Q: A phenylalanine on a helix faces the nanobody at this site, with a strand and a stretch of loop nearby. The target is a thioesterase superfamily protein.

Target sequence: MDNGICEAVVKHDKKYDGIYESFHGGLLMTVADSISAFALLTLAGAEAKITTTDMNIRFLAACRTDVRAVARVIKHGRTLAPVAVDLYDMNNVHVAVAQVNYIILKPFNG

Starting nanobody: EVQLQASGGGLVQPGGSLRLSCAASGITVSSYNMSWYRQAPGKQREVVATIDSSGLIIYQDSVEGRFTISRDMAKNTVYLQMNSLKPEDTAVYFCNAKTYGLDGDNYWGQGTQVTVSS

This is the structural model for those sequences.
Amino acid sequence: MDNGICEAVVKHDKKYDGIYESFHGGLLMTVADSISAFALLTLAGAEAKITTTDMNIRFLAACRTDVRAVARVIKHGRTLAPVAVDLYDMNNVHVAVAQVNYIILKPFNG
Amino acid sequence: EVQLQASGGGLVQPGGSLRLSCAASGITVSSYNMSWYRQAPGKQREVVATIDSSGLIIYQDSVEGRFTISRDMAKNTVYLQMNSLKPEDTAVYFCNAKTYGLDGDNYWGQGTQVTVSS
């Protein structure tokens, strides 16, 4: 995690699998939301308050392995920060692409 | 009162190991995004490892394969097992408990010094 880029491997927990024994799409969305937040915090600072405003995800292929997630901050605006996320399986198949948008909240100073 | 009690720092030689512990009170570790941060002299505080409330684990690239974050729900404690330590791992390490959002919490423990010297 550095300079608005965060990469991680996320373990496939089979207890959350859907009917087809694949990494559940909702959990892939959760992965995208989490890793994008960490990517943004590398630029905004450990004390920054951020909140997701919206996200979109496109599922490209079924994922039956752990997931390698790569998040890249597209722009660290003063208030708004879009983050791009790419998700790959362990065979390097591109299984999803997402964009997660954040509002950066300034610390409340009474 | 929320308290995060960090311990386990020390002086080790390169290649050595340390285990950091963060005992939490006033919160339940499974309900928070639990992280270890570190701050080296003259550098910004940076996230090292995170285990979020859903169990998602994320590592900084420079520590992946060497460090392991875990939690013990019964002891309400988060650990950082640090193996194959390098001089560049020298820093003050902080435990953090965070929730996101408009009124999210952000709690810090006191730091514990890790020094890796040849």
């Amino acid at each position: 995690m550095d300079n608005g880029i965060c990469e991680a491997v996320v373990k496939h927990d089979k207890k959350y699998d859907g009917i087809y024994e694949s990494f559940h799409g909702g959990l892939l969305m959760t992965v995208a939301d989490s890793i994008s937040a960490f990517a943004l915090l590398t630029l905004a600072g450990a004390e920054a308050k951020i909140t997701t405003t919206d996200m979109n995800i496109r599922f490209l292929a079924a994922c039956r392995t752990d997931v390698r997630a790569v998040a890249r901050v597209i722009k660290h605006g003063r208030t708004l920060a879009p983050v791009a996320v790419d998700l790959y399986d362990m065979n390097n198949v591109h299984v999803a692409v997402a964009q997660v948008n954040y509002i950066i909240l300034k610390p409340f100073n009474g | 009162e929320v308290q995060l009690q960090a311990s386990g720092g020390g002086l080790v030689q390169p290649g050595g190991s340390l285990r950091l512990s963060c005992a939490a009170s006033g919160i339940t570790v499974s309900s928070y995004n639990m992280s270890w941060y570190r701050q080296a002299p003259g550098k910004q505080r940076e996230v090292v490892a995170t285990i979020d409330s859903s169990g998602l684990i994320i590592y900084q690239d420079s520590v992946e394969g060497r460090f392991t974050i875990s939690r013990d729900m019964a002891k309400n404690t988060v650990y950082l097992q640090m193996n194959s330590l390098k001089p560049e791992d020298t820093a003050v390490y902080f435990c953090n408990a965070k929730t996101y959002g408009l009124d999210g919490d952000n709690y810090w423990g006191q730091g514990t010094q890790v020094t890796v010297s040849s």

How do the two meet?

A: Every statement about binding here is inferred from predicted structures, with nothing measured. Numbering runs sequentially along each chain, without an antibody scheme. The binder's CDR2 covers the target helix bearing Ser34, Ile35 and Phe38. CDR3 lies along the target from Ala46 to Ile50, with framework residues alongside.

Q: What happens with glutamine in place of the binder's Lys98?

A: This CDR3 lysine hydrogen-bonds to the backbone of target Ala46. The candidate is a far poorer predicted binder, and the starting design stays. No reliable pose emerges. Glutamine can donate a hydrogen bond too, so the missing reach or positive charge may be what matters.

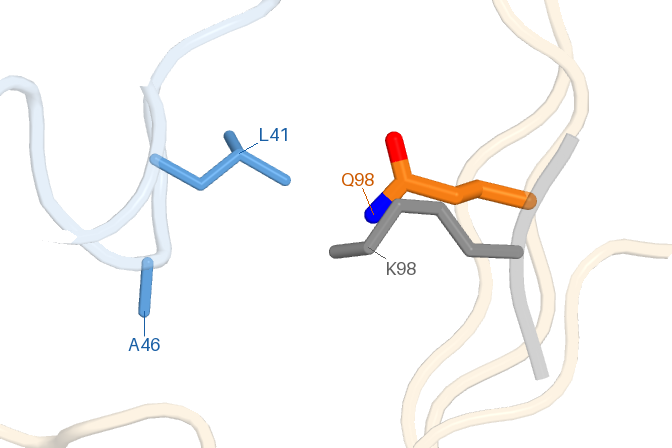
Glutamine in place of Lys98 near target Leu41 and Ala46, with the old side chain gray, the new one orange and target residues blue. Dashes in these pictures mark polar contacts in a single prediction; a bond that most other predictions lack is treated as absent in the text.

Q: And isoleucine in place of Tyr100?

A: The tyrosine, also in CDR3, rests against target Ala37, Leu41 and Ile50. The swap is predicted to boost binding, making this the best design so far. Isoleucine keeps only Ile50, but binder Asn33 and Asp52 now meet target Phe38. Binder Ile58 trades target Ala8 for Cys6, and Leu56 leaves target Val31. A smaller hydrophobic side chain may let the neighboring loops settle around Phe38.

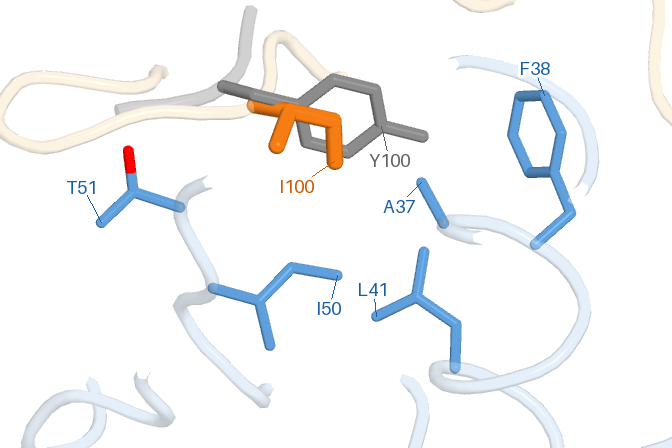
Isoleucine in place of Tyr100, with target Ala37, Phe38, Leu41 and Ile50.

Q: Building on that, what about glutamate in place of Leu102 and tyrosine in place of Asn106?

A: In CDR3, Leu102 touches target Thr51 and bonds through its backbone to Lys49. Asn106 hydrogen-bonds to target Glu47 and the Ala46 backbone. The pair is predicted to be very harmful and is dropped. The binder cannot be placed with confidence. Either the new charge or a ring crowding the target loop could be responsible.

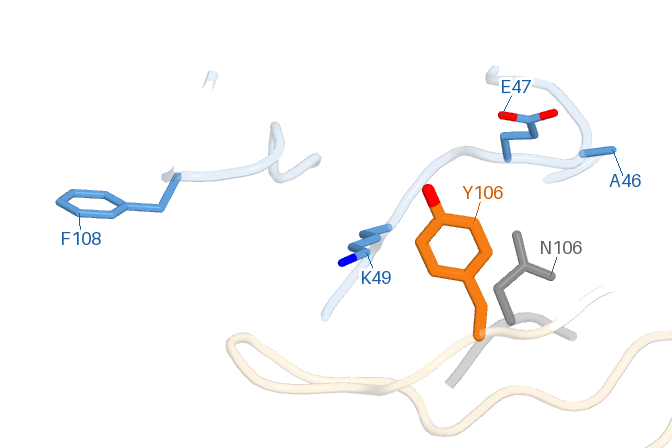
Tyrosine in place of Asn106, with target Ala46, Glu47, Lys49 and Phe108.

Q: How does methionine in place of Ile57 fare?

A: This CDR2 isoleucine only grazes target Ala8. The swap is predicted to diminish binding and is not kept. Methionine lies against target Lys11, and their backbones pair, but the pose shifts. Binder Arg45 gains a salt bridge to target Glu47, while Asn33 and Asp52 lose their hold on the target helix. The new contacts apparently do not repay that loss.

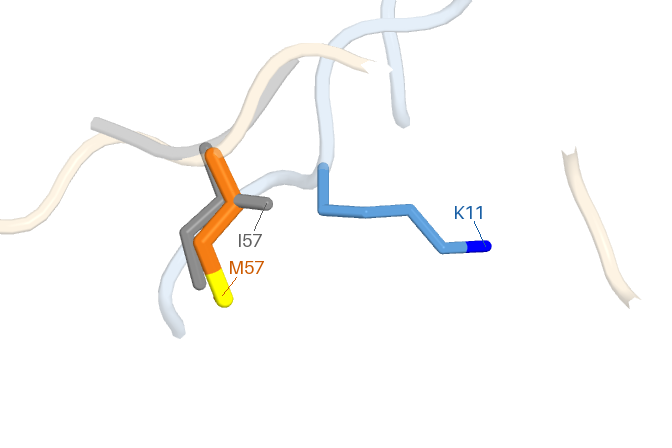
Methionine in place of Ile57 beside target Lys11, with the old binder laid onto the new pose.

Q: What about glutamate in place of Asp105?

A: This CDR3 aspartate has no steady contact with the target. The candidate is a better predicted binder and becomes the best design so far. Glutamate keeps the charge and reaches a little farther, just brushing target Phe108. So faint a contact does not explain the gain.

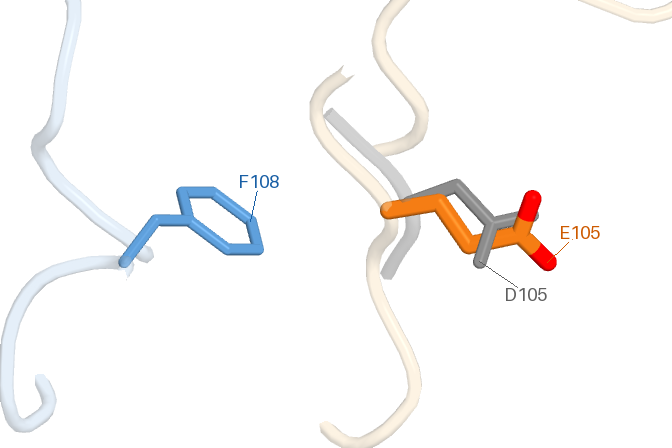
Glutamate in place of Asp105, near target Phe108.

Q: Next door, what does leucine in place of Gly104 do?

A: The glycine lightly touches target Lys49 and Phe108. Leucine is predicted to diminish binding sharply, so glycine stays. There is no dependable pose to inspect, but CDR3 may need glycine's backbone freedom or lack room for a side chain here.

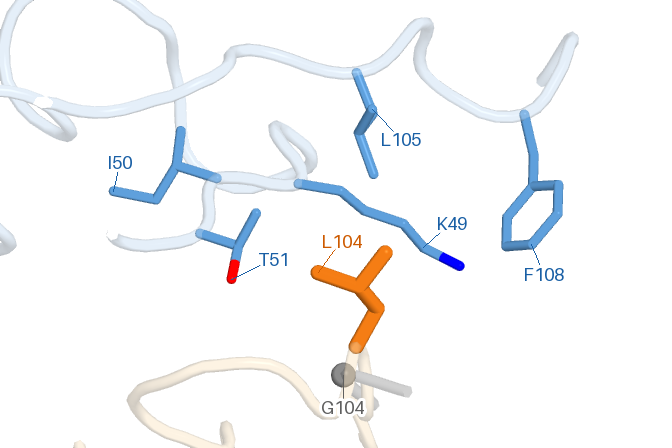
Leucine in place of Gly104, with target Lys49, Leu105 and Phe108.

Q: And isoleucine in place of Leu56, with serine in place of Thr99?

A: Leu56 in CDR2 skims target Ala8, Val10, Ser34 and Ile35, while Thr99 in CDR3 grazes target Phe108. This is a much poorer predicted binder, and neither swap is kept. Its placement is uncertain. Both swaps alter branching next to the backbone, which might disturb the loops, but their effects cannot be separated.

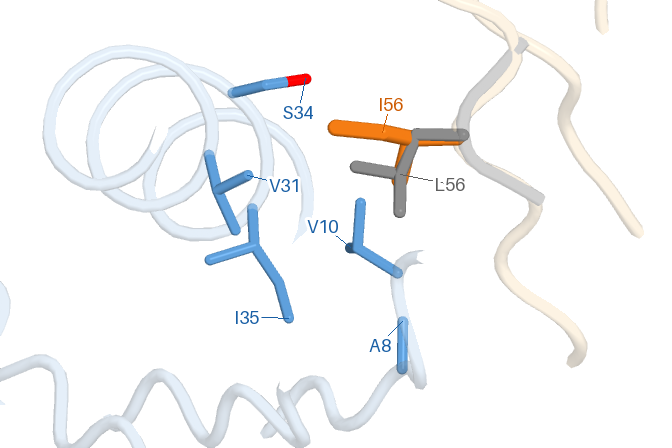
Isoleucine in place of Leu56 near target Ala8, Val10, Ser34 and Ile35, with the variant laid onto the earlier pose.

Q: What comes of histidine in place of Asp52 and leucine in place of Ile57?

A: In CDR2, Asp52 hydrogen-bonds to target Ser34 and leans on Phe38, while Ile57 hardly reaches target Ala8. The combination is predicted to be harmful and is set aside. Histidine meets target Thr30 instead, and leucine pairs backbones with target Lys11. The pose shifts and binder Asn33 leaves target Phe38, as with methionine at 57, so that position may contribute to the displacement.

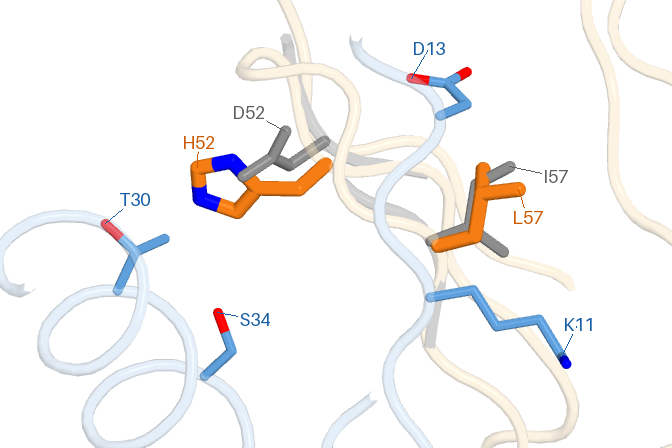
Leucine in place of Ile57 and histidine in place of Asp52 near target Lys11, Thr30 and Ser34, with the old binder laid onto the new pose.

Q: What about alanine in place of Lys98?

A: The lysine now lies against target Leu41 as well as bonding to the Ala46 backbone. Alanine is predicted to be very harmful and is rejected. No trustworthy pose results. A methyl group offers no hydrogen bond and probably cannot span the gap.

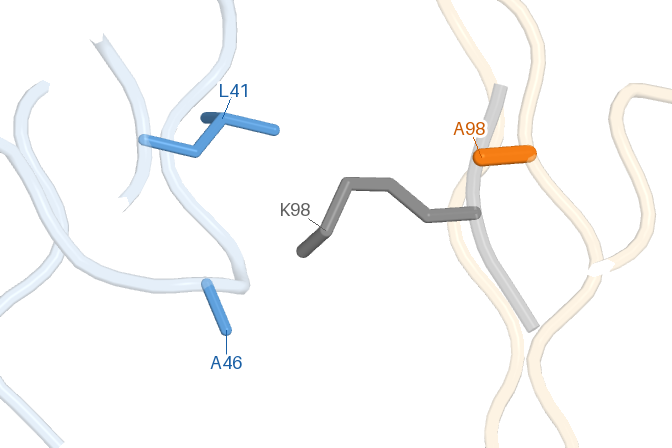
Alanine in place of Lys98, with target Leu41 and Ala46.

Q: And tyrosine in place of Ile58, with arginine in place of Lys98?

A: Ile58 in CDR2 contacts target Met1, Cys6 and Phe38, and Lys98 holds target Leu41 and Ala46. Together the swaps are predicted to boost binding, and both enter the best design so far. Tyrosine keeps the old partners, adds target Ala8, and both touches and hydrogen-bonds to Ser34 and Ile35, bonding to the latter's backbone. Arginine keeps lysine's contacts and also bonds to the backbone of target Ala48. The hydroxyl-tipped ring seems suited to a mostly nonpolar patch, and arginine's broad tip to exposed carbonyls, though neither can be credited alone.

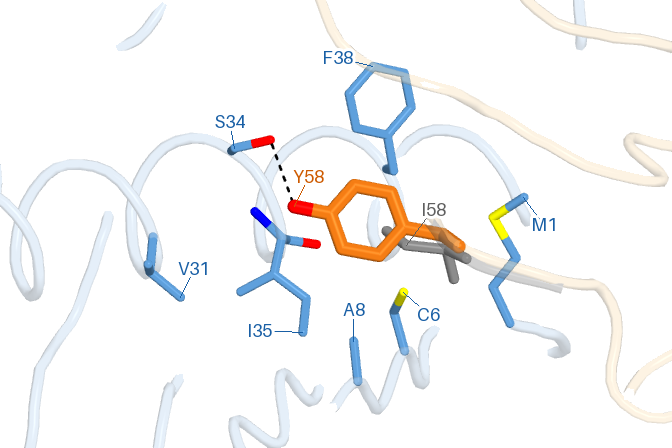
Tyrosine in place of Ile58, with target Met1, Cys6, Ala8, Ser34, Ile35 and Phe38.

Q: From there, what does methionine in place of Arg98 do?

A: Arginine rests on target Leu41 and bonds to the Ala46 and Ala48 backbones. The candidate is a far poorer predicted binder, so arginine remains. Methionine touches target Leu41 and Ile50 in a different pose, without those bonds. Nonpolar length alone appears insufficient.

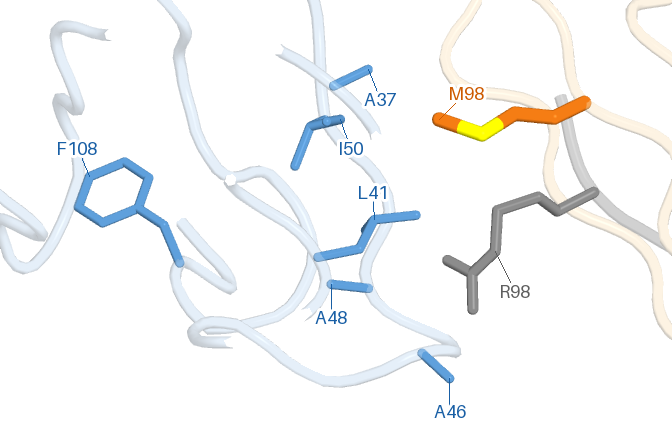
Methionine in place of Arg98, with target Leu41, Ala46, Ala48 and Ile50.

Q: How about tyrosine in place of the binder's Thr50 and leucine in place of Tyr58?

A: Both CDR2 residues touch target Phe38, and Tyr58 also spans the patch from Met1 to its hydrogen-bond partners, Ser34 and Ile35. These swaps are predicted to diminish binding greatly and are discarded. The new tyrosine still meets target Phe38, but leucine retains only Ile35 and Phe38. Binder Val47 and Tyr59 also lose target Met1. Crowding at 50 may compound the loss of the ring at 58.

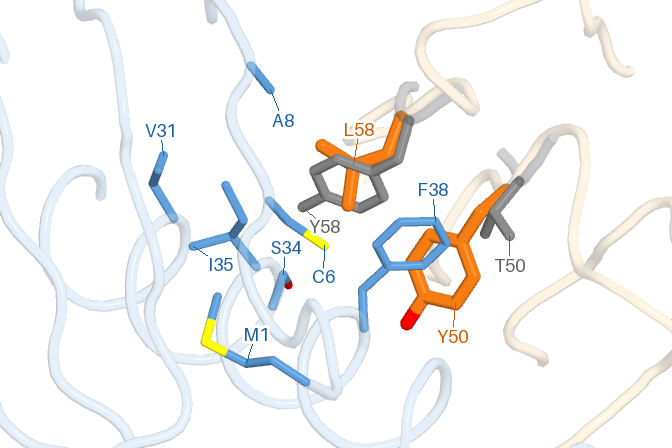
Leucine in place of Tyr58 and tyrosine in place of Thr50, with target Met1, Ser34, Ile35 and Phe38.

Q: What if leucine in place of Tyr58 comes with aspartate in place of Asn106?

A: Tyr58 bonds to the target helix, while Asn106 bonds to target Ala46 and Glu47 and touches Phe108. This pairing is predicted to be very harmful too, and is not adopted. Leucine preserves most of the packing, but both positions lose their hydrogen bonds. Aspartate scarcely reaches target Glu47, plausibly because it lacks asparagine's donor group and brings a like charge.

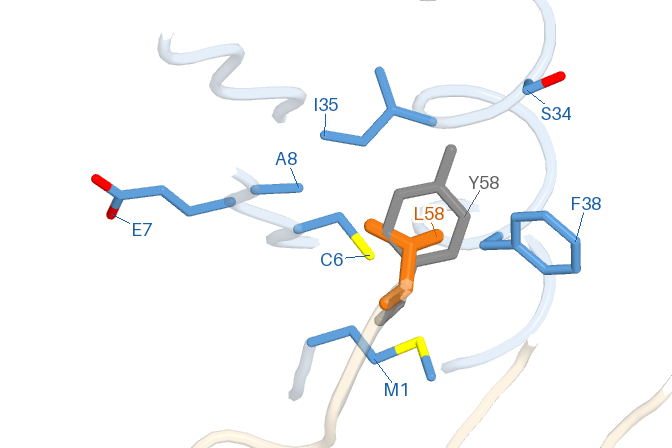
Leucine in place of Tyr58, with target Met1, Cys6, Ala8, Ile35 and Phe38.

Q: And isoleucine in place of Gly101, with valine in place of Asn106?

A: Gly101 in CDR3 pairs backbones with target Ile50, and Asn106 bonds to target Ala46 and Glu47. The result is a poorer predicted binder, so neither carries forward. Isoleucine only brushes target Ile50 and Thr51, and valine leans on target Lys49. The old hydrogen bonds vanish, as does the one from binder Leu102 to Lys49. Nonpolar bulk seems a weak substitute along this stretch.

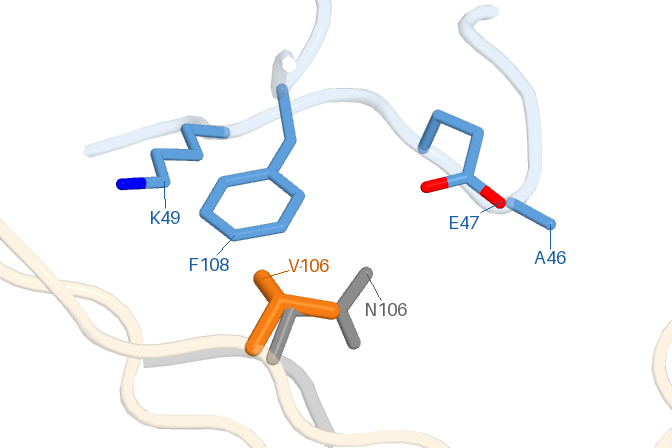
Valine in place of Asn106, with target Ala46, Glu47, Lys49 and Phe108.

Q: What about phenylalanine in place of Leu102?

A: Leucine touches target Thr51, and its backbone bonds to Lys49. The swap is predicted to be harmless but no real help, so leucine stays. Phenylalanine keeps both contacts and adds target Leu105. There seems to be room for a larger nonpolar group, with little reward for filling it.

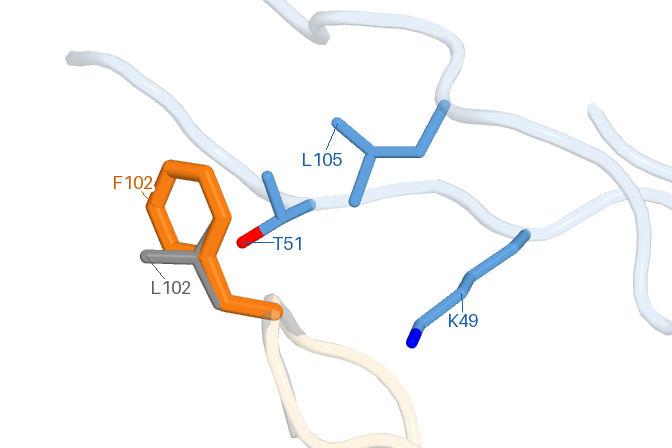
Phenylalanine in place of Leu102, with target Lys49, Thr51 and Leu105.

Q: How does asparagine in place of Arg98 fare?

A: Arginine reaches past target Leu41 to the Ala46 and Ala48 backbones. Asparagine is predicted to diminish binding severely and is not kept. No convincing pose forms. Like glutamine, this neutral amide probably lacks the necessary length or charge.

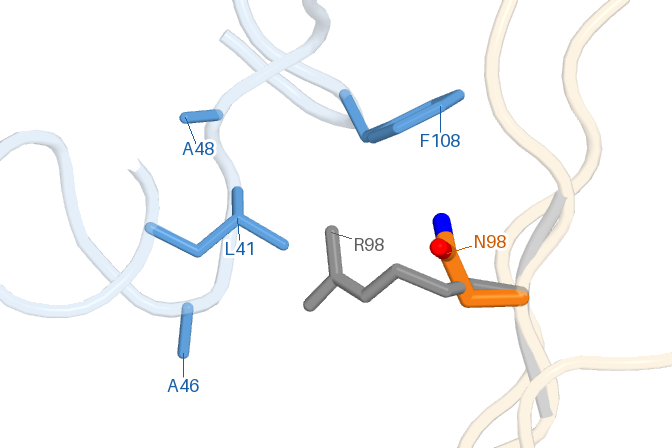
Asparagine in place of Arg98 near target Leu41, Ala46 and Ala48, with the variant laid onto the earlier pose.

Q: And phenylalanine in place of Asp52, with isoleucine in place of Tyr58?

A: Both old residues hydrogen-bond to target Ser34, and Tyr58 also covers the patch around Ile35 and Phe38. The pair is predicted to be harmful and is left behind. Phenylalanine lies against target Ser34 and Phe38, while isoleucine returns to target Met1, Cys6 and Phe38. Neither bonds to the helix, suggesting that packing alone serves it less well.

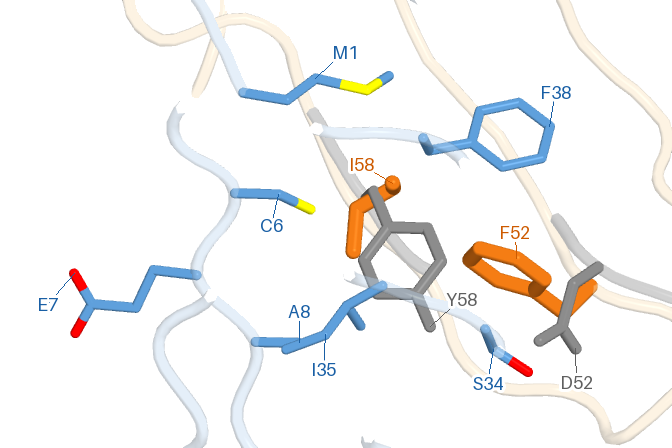
Isoleucine in place of Tyr58 and phenylalanine in place of Asp52, with target Met1, Cys6, Ser34 and Phe38.

Q: What does isoleucine in place of Gly104 do?

A: The glycine just skims target Lys49 and Phe108. This candidate is a much poorer predicted binder, and glycine is retained. Isoleucine presses on target Lys49, but binder Leu102 loses its backbone bond to that residue, and Asn106 leaves target Phe108. As with leucine here, added bulk probably distorts the loop.

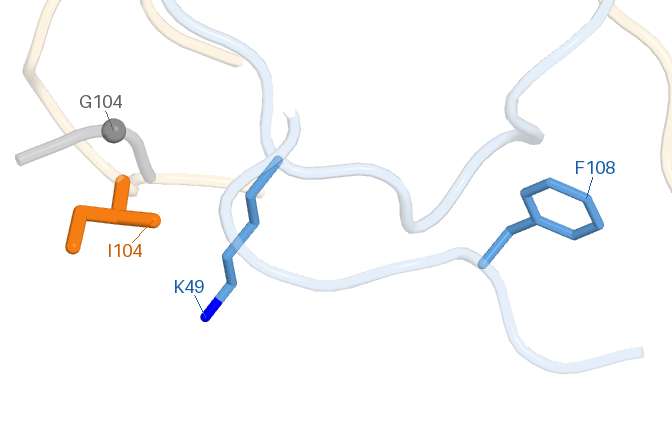
Isoleucine in place of Gly104, with target Lys49 and Phe108.

Q: Which design is best overall?

A: It has tyrosine in place of Ile58, arginine in place of Lys98, isoleucine in place of Tyr100 and glutamate in place of Asp105. It is a far better predicted binder than the start, with a confidently modelled interface.

Final sequence: EVQLQASGGGLVQPGGSLRLSCAASGITVSSYNMSWYRQAPGKQREVVATIDSSGLIYYQDSVEGRFTISRDMAKNTVYLQMNSLKPEDTAVYFCNARTIGLDGENYWGQGTQVTVSS

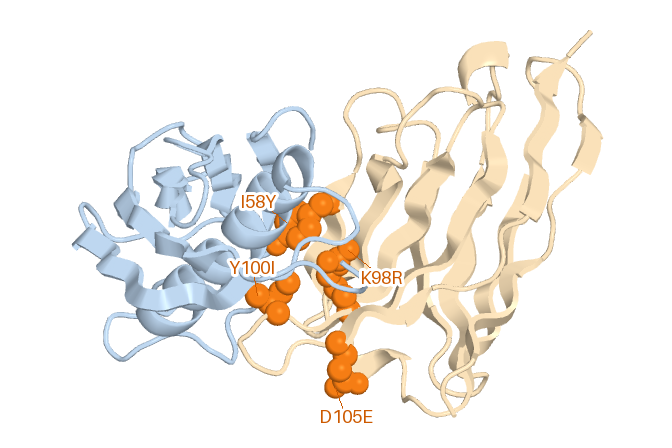
The whole final complex, with the target pale blue, the binder pale orange and side chains that differ from the start as orange spheres.

Q: So what does this target want from a binder?

A: Around target Ser34 and Phe38, the predictions favor packing combined with hydrogen bonds, supplied by binder Tyr58 and Asp52. At the backbone of target Ala46 and Ala48, they favor a long, positively charged donor at binder position 98, with Asn106 bonding nearby to target Glu47. The evidence for 52, 58 and 106 comes only from paired swaps.

Elsewhere in CDR3, they favor isoleucine over tyrosine at 100, leucine or phenylalanine at 102, glutamate at 105, and glycine at 104 and probably 101. They argue against neutral or short side chains at 98, bulk at 104, and swaps at 57 that gain a peripheral contact while loosening the hold on the target helix.